Interviewer: What is the target, and where is the site?

Designer: It is a DUF3237 domain-containing protein from unclassified Betaproteobacteria. The site spans several strands, their neighbouring loops and a helix.

Interviewer: The target's sequence is: MTIQRGLKSVAVCATILFASLVQSAPTLEAIGTFKMDLQESSAIDNQAISGKFGGGTLTFSNGGGAVIETCVEDGYIKSSGIIDFNLRCFAKLDDGVAMLIRYTGLIKTGEGFWDRFLAGEVTGPGRSMDFWCNEMKMITTSEKYGWVNETMFIGEGANLSVPTADGPGIVHYELYALRH

The binder, a nanobody, starts as: QVQLVESGGGSVQAGGSLRLSCAASGSVSDIAALGWFRQAPGKEREGVAALHRILDTVYYANSVKGRFTVSLDNAKNTVYLQMNSLKPEDTALYYCAATKLFWFLMRGRNDYTYWGQGTQVTVSA

Computed backbone of the complex, before any changes:
Amino acid sequence: MTIQRGLKSVAVCATILFASLVQSAPTLEAIGTFKMDLQESSAIDNQAISGKFGGGTLTFSNGGGAVIETCVEDGYIKSSGIIDFNLRCFAKLDDGVAMLIRYTGLIKTGEGFWDRFLAGEVTGPGRSMDFWCNEMKMITTSEKYGWVNETMFIGEGANLSVPTADGPGIVHYELYALRH
Amino acid sequence: QVQLVESGGGSVQAGGSLRLSCAASGSVSDIAALGWFRQAPGKEREGVAALHRILDTVYYANSVKGRFTVSLDNAKNTVYLQMNSLKPEDTALYYCAATKLFWFLMRGRNDYTYWGQGTQVTVSA
Repeated sequence: MTIQRGLKSVAVCATILFASLVQSAPTLEAIGTFKMDLQESSAIDNQAISGKFGGGTLTFSNGGGAVIETCVEDGYIKSSGIIDFNLRCFAKLDDGVAMLIRYTGLIKTGEGFWDRFLAGEVTGPGRSMDFWCNEMKMITTSEKYGWVNETMFIGEGANLSVPTADGPGIVHYELYALRH
Repeated sequence: QVQLVESGGGSVQAGGSLRLSCAASGSVSDIAALGWFRQAPGKEREGVAALHRILDTVYYANSVKGRFTVSLDNAKNTVYLQMNSLKPEDTALYYCAATKLFWFLMRGRNDYTYWGQGTQVTVSA
């Protein structure tokens, strides 16, 4: 029986052969975007922060997604200046089914980040951000989206801005599925 | 629940210096930022300088950079504005302001909840 030589089929076979000879690290597959509207954020004390979000979208690369209804964040500023944050969202998928989203993450800023961010600039990773990522999990009973229950997501920070008189702030992650 | 009292205003000739003080009292442990705004006659209140005391970050309006310095004495809950090389254009009523917001536009007056009564600074040519 002749193996059908499709470009993808041949690449998969070659990849499998190379993988069996060389152990590879986990990979990240681009899978969507996660955008939240930052409505308000307040200090609790010198280290603890609260955040309220509402509105925004989750969009999957293959189409479909969810509306972000509300999120609550708690953040903690470590003695190193790194911010450790946790977030929980309630969302509604486009099939009308509810979804819970949870993530934890870290921000380590580069020089000048806070100056630009608190000046109202839209900022993201690159020359002014050392690290901004999250680990994200989703829970739903949707048949269409049941695959999210078995997926560990990684969010890479793309854009961040504060609320202004013109509207809410922006928190934007590019989402990846962790493949092992 | 937060009171802000400014002092240190006055009259000075161009090139002179003044130091403004703003004492904060009441429920101050969760104040994330304190700053200075000013309002010249016929103009809107504008941000001058602010300090985010938790992120340890400062904002200065472009018109005052290099001439004004904001600082904070945490033990006294007092923010200062050192104003050097004063110009007639700096003549305004100067307000102290504070906010409990953490992520916000530091120059934006609408994000500051607590305000002092203001202190007049007059710079003559």

How should we read the results?

Designer: Every structure and outcome here is a computed prediction, plausible but never measured. Numbering runs sequentially along each chain, without an antibody scheme. Mutations are always in the binder, and the residues they contact are the target's.

Interviewer: What do Ser29 to Leu and Asp30 to Ser do in CDR1?

Designer: The design ranks higher and becomes the parent sequence. Ser29 had no stable partner, whereas Leu29 grazes the target's loop at Asp45 and Asn46. Ser30 removes a negative charge near Asp45, which may ease repulsion, though neither mutation is tested alone.

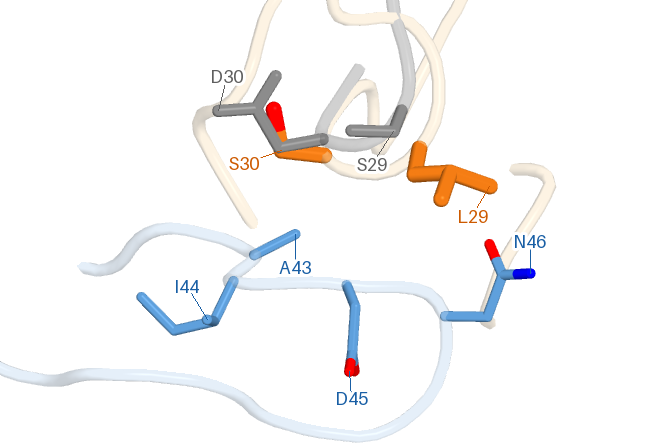
Ser29 to Leu and Asp30 to Ser, old side chains gray and new orange, with target residues Ala43 through Asn46 in blue. Dashes in these pictures mark polar contacts in a single prediction; the description keeps to bonds found in a majority of the models.

Interviewer: And Leu29 to Asn, Thr57 to Ile and Phe104 to Leu?

Designer: That ranks far lower. In CDR2, Ile57 rests on the target's helix at Trp114 and Asp115, as threonine did, but the binder's Val58 loses its backbone hydrogen bond to Asp115. Extra bulk at 57 may displace that stretch.

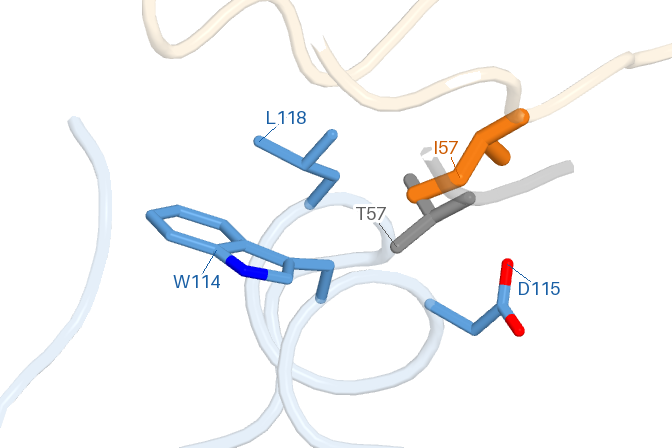
Thr57 to Ile beside the target's Trp114, Asp115 and Leu118.

Interviewer: What about Thr57 to Ala, Val58 to Thr and Leu101 to Arg?

Designer: This design ranks higher, and all three carry forward. Ala57 keeps the helix contacts with less bulk, and Thr58 preserves the backbone bond to Asp115. In CDR3, Arg101 trades leucine's packing on Glu40 for light contact with Ser41 and Ser42. A closer fit to the helix is plausible, but the credit is shared.

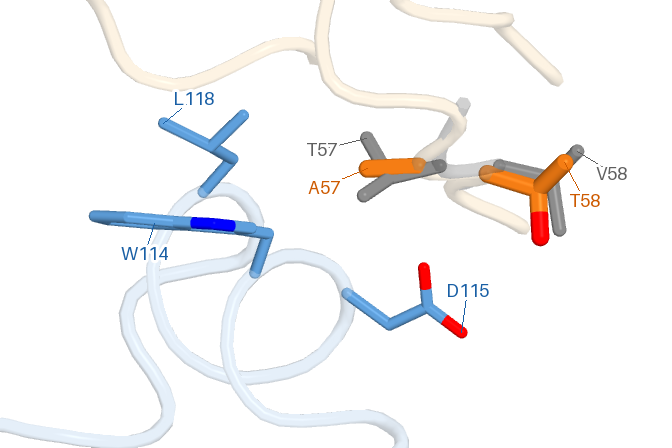
Thr57 to Ala and Val58 to Thr near the target's Trp114, Asp115 and Leu118.

Interviewer: How do Tyr59 to Phe, Phe104 to Leu and Leu105 to Met fare?

Designer: They rank lower than the parent sequence. Without its hydroxyl, residue 59 only brushes the target's Ala119, and Met105 lies against Gly120 instead of Val162 and Thr164. Either loss could matter, while residue 104 stays peripheral.

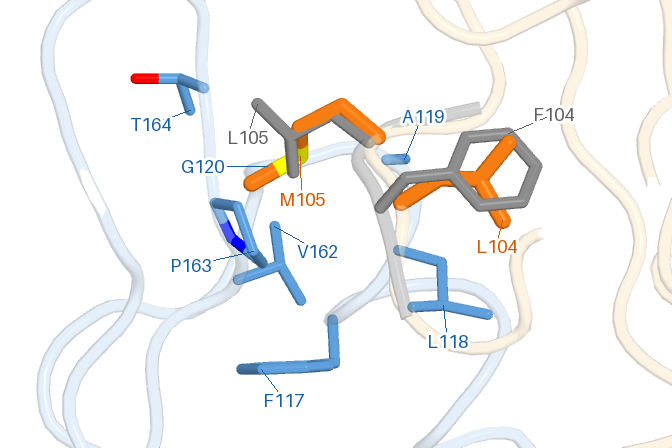
Leu105 to Met and Phe104 to Leu with the target's Leu118, Gly120, Val162 and Thr164.

Interviewer: Phe102 to Trp with Phe104 to Arg?

Designer: The pair ranks far lower, with no reliable placement on the target. Phe102 had fitted against the target's strands at Ser41, Ser42, Ala43 and Ile49. Tryptophan may be too large there, or arginine may suit the nonpolar surroundings of 104 poorly.

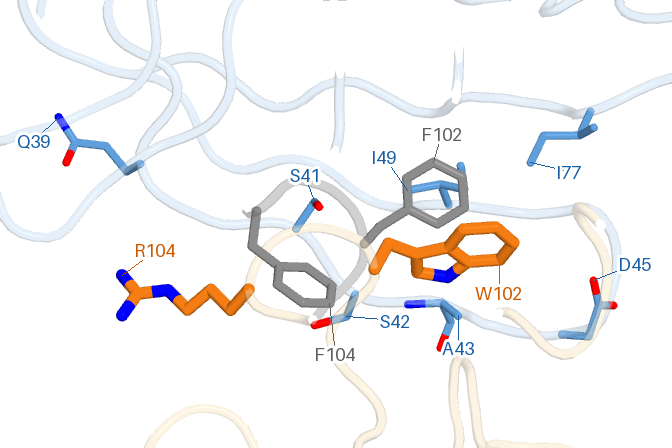
Phe102 to Trp and Phe104 to Arg with the target's Ser41, Ala43, Ile49 and Ile77.

Interviewer: What happens with Phe102 to Leu and Leu105 to Tyr?

Designer: It ranks far lower too. Leu102 keeps the backbone pairing with the target's Ser41 but stops packing against Ala43, and Tyr105 moves from Val162 and Thr164 to Ala119 and Gly120. Leucine may cover the strand less well than a flat ring.

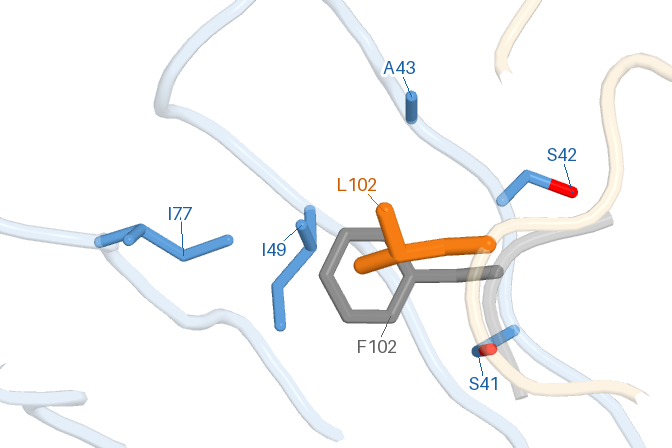
Phe102 to Leu beside the target's Ser41, Ser42, Ala43 and Ile49.

Interviewer: And Ala57 to Gly with Phe102 to Ser?

Designer: Again the design ranks far lower. Ser102 forms hydrogen bonds to the target's Ser41 and Ala43, but of the ring's packing only Ile49 remains. Gly57 merely skims the helix. Polar contacts apparently cannot replace the lost nonpolar surface.

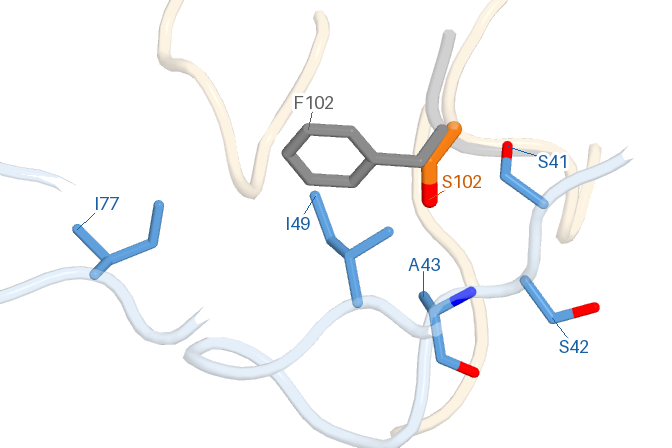
Phe102 to Ser among the target's Ser41, Ala43, Ile49 and Ile77.

Interviewer: Where do Leu55 to Thr and Phe104 to Leu land?

Designer: Lower than the parent sequence. Thr55 still meets the target's Trp114, and residue 104 remains marginal, but the binder's Phe102 loses packing on Ser42 and Ala43. A shorter, more polar residue at 55 may cover the tryptophan less well.

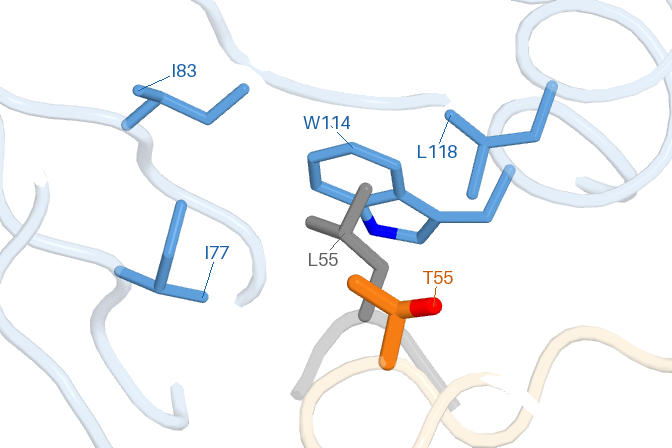
Leu55 to Thr near the target's Ile77, Ile83, Trp114 and Leu118.

Interviewer: What of Ile54 to Leu and Trp103 to Leu?

Designer: This ranks higher and is the new parent sequence. Ile54 lay against the target's Asn46, and Leu54 also reaches Ala43 and Ile77. Leu103 keeps Trp114 and a backbone bond to Ser41, but gives up tryptophan's wider packing, including Leu38, Ile83, Phe117 and Val162. The gain at 54 may outweigh that, or leucine may fit more easily at 103. The contacts don't settle it.

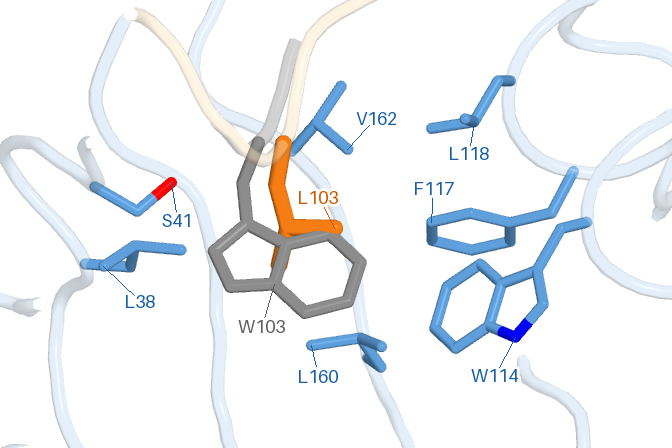
Trp103 to Leu among the target's Leu38, Ser41, Trp114, Phe117 and Val162.

Interviewer: Leu54 to Phe with Ala57 to Pro?

Designer: That design ranks far lower, and its position is uncertain. Phenylalanine may crowd the space by the target's Ala43 and Ile77, while proline may distort the binder's backbone beside the helix.

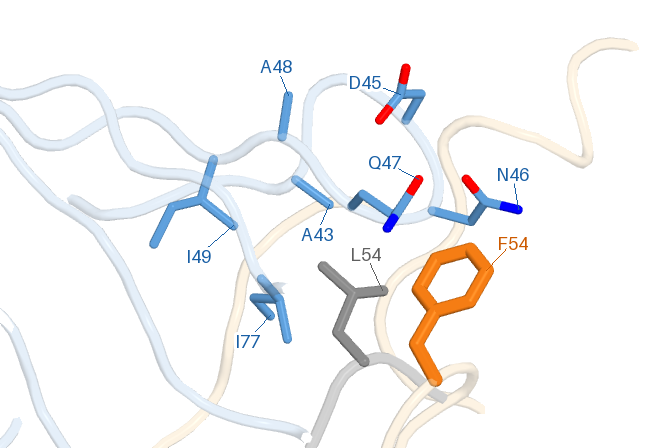
Leu54 to Phe, overlaid on the parent's pose, near the target's Ala43, Asn46 and Ile77.

Interviewer: How about His52 to Asn, Tyr59 to Lys and Leu103 to Ile?

Designer: Together they rank far lower, without a dependable complex. The old residues lay against the target's Leu118, Ala119 and Trp114 respectively, so packing along the helix may suffer in several places.

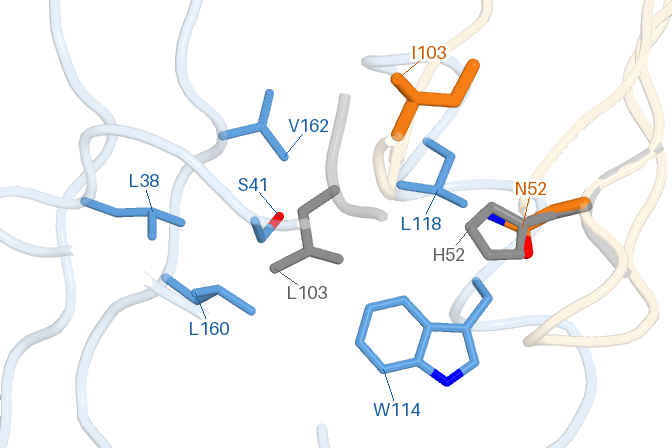
Leu103 to Ile and His52 to Asn, overlaid on the parent's pose, near the target's Ser41, Trp114 and Leu118.

Interviewer: And Leu55 to Ile with Ala57 to Ser?

Designer: The result ranks lower. Both positions still meet the target's Trp114, and Ser57 adds hydrogen bonds to Asp115, so the contacts don't explain the drop. A new hydrogen bond need not help, since its partners must first shed water.

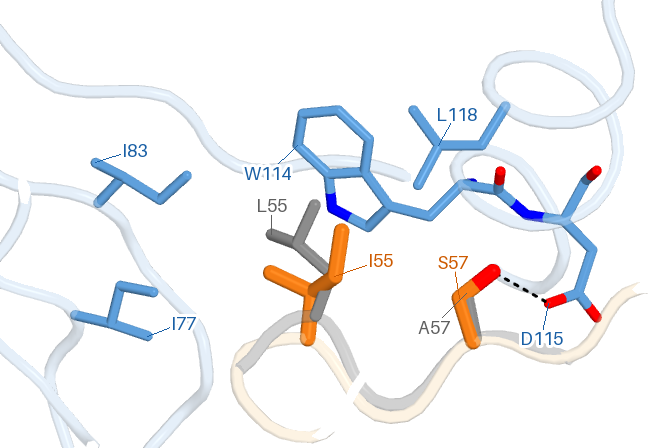
Ala57 to Ser and Leu55 to Ile beside the target's Trp114 and Asp115.

Interviewer: What follows from Ala32 to Asn and Leu103 to Lys?

Designer: A far lower ranking, and no trustworthy pose. Ala32 only grazed the target's Ala43, while Leu103 sat against Trp114. Burying lysine's charge there is a likely cost, though asparagine may contribute.

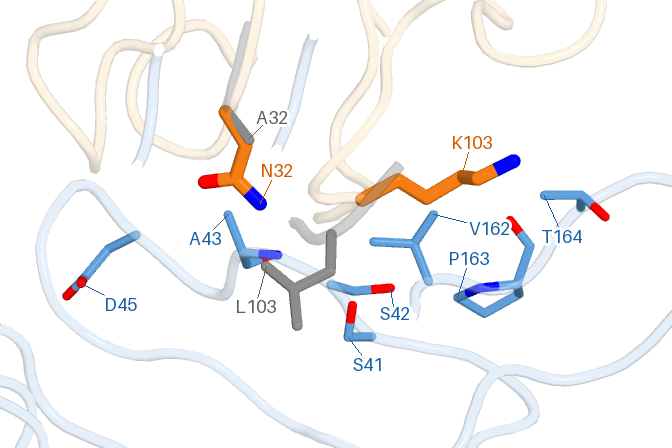
Leu103 to Lys and Ala32 to Asn, overlaid on the parent's pose, near the target's Ser41, Ala43 and Val162.

Interviewer: Ser30 to Ala and Leu105 to Arg?

Designer: These rank far lower. Residue 30 keeps its light contacts, but Arg105 loses leucine's packing on the target's Val162, and the binder's Tyr59 and Arg107 lose their hold on Ala119. A long, charged side chain may unsettle this edge.

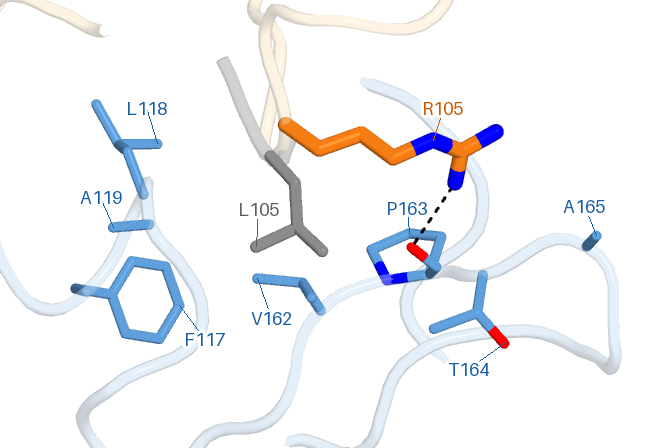
Leu105 to Arg near the target's Leu118, Ala119, Val162 and Thr164.

Interviewer: What about Ala57 to Ser with Leu103 to Ile?

Designer: It ranks far lower and cannot be placed with confidence. Both old residues rested on the target's Trp114. Isoleucine branches closer to the backbone than leucine, which might disturb residue 103's bond to Ser41, but it never appears alone.

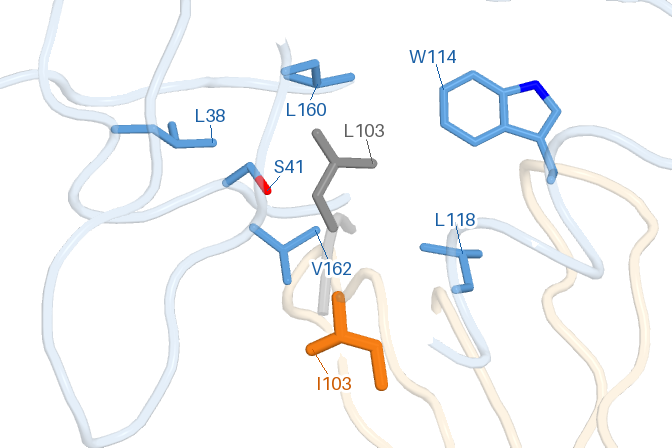
Leu103 to Ile, overlaid on the parent's pose, among the target's Leu38, Ser41 and Trp114.

Interviewer: And Ala57 to Ser, Phe104 to Leu and Met106 to Tyr?

Designer: This ranks about level, so the parent sequence stays. Ser57 again bonds to the target's Asp115, Leu104 remains peripheral, and Tyr106 keeps methionine's packing and backbone pairing with Leu118. That suggests Ser57 and Leu104 were not the main problem in earlier designs, unless tyrosine compensates here.

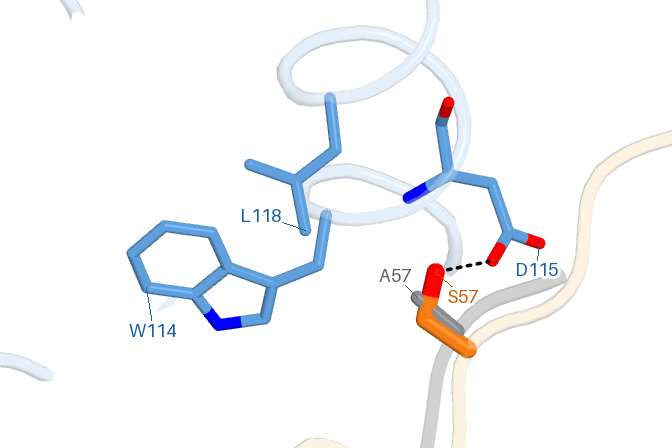
Ala57 to Ser beside the target's Trp114, Asp115 and Leu118.

Interviewer: How do Phe104 to Val and Met106 to Phe compare?

Designer: They rank about the same and are not kept. Val104 brushes the target's Leu118 and Val162 as before, and Phe106 retains the contacts with Leu118. The hydrogen bond there joins backbones, which may explain why different side chains serve.

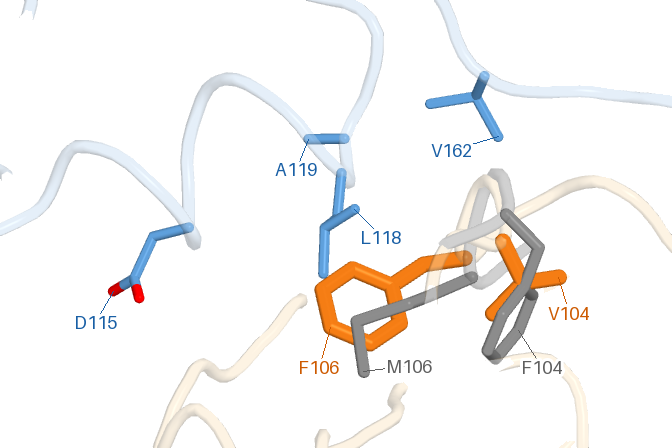
Met106 to Phe and Phe104 to Val near the target's Leu118, Ala119 and Val162.

Interviewer: Which design is best overall?

Designer: The one carrying Leu29, Ser30, Leu54, Ala57, Thr58, Arg101 and Leu103. It ranks far higher than the start, and its interface is confidently predicted.

Its sequence is: QVQLVESGGGSVQAGGSLRLSCAASGSVLSIAALGWFRQAPGKEREGVAALHRLLDATYYANSVKGRFTVSLDNAKNTVYLQMNSLKPEDTALYYCAATKRFLFLMRGRNDYTYWGQGTQVTVSA

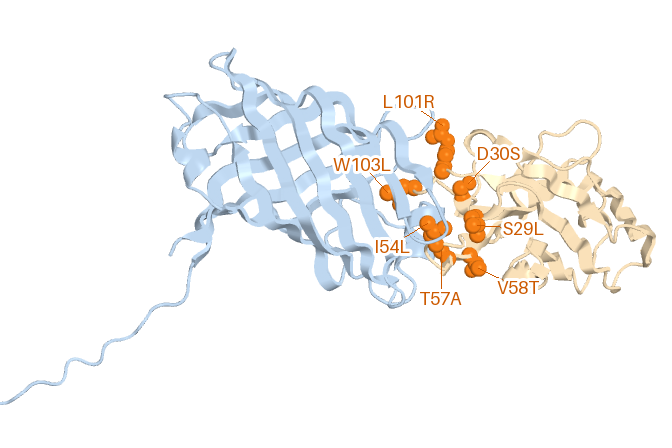
The final complex, target pale blue and binder pale orange, with side chains that differ from the start as orange spheres.

Interviewer: So what does this target want from a binder?

Designer: The predictions favor backbone hydrogen bonds supported by well-sized nonpolar side chains. The binder's Leu29, Lys100, Phe102 and Met106 pair with the target's backbone at Asn46, Ala43, Ser41 and Leu118 respectively. Over the strands, the preference is for phenylalanine at binder position 102 and leucine at 54. Along the helix it is for leucine at 55 and 103, a small residue like alanine at 57, and the existing His52 and Tyr59. Leucine at 105 covers the target's Val162, while 104 and 106 accept several hydrophobic residues.

Because the mutations come in groups, the cautions are inferences. The predictions favor avoiding positive charge at 103 through 105, isoleucine at 103, any of the tested replacements for Phe102, a ring at 54, branching near the backbone at 55, and isoleucine, glycine or proline at 57.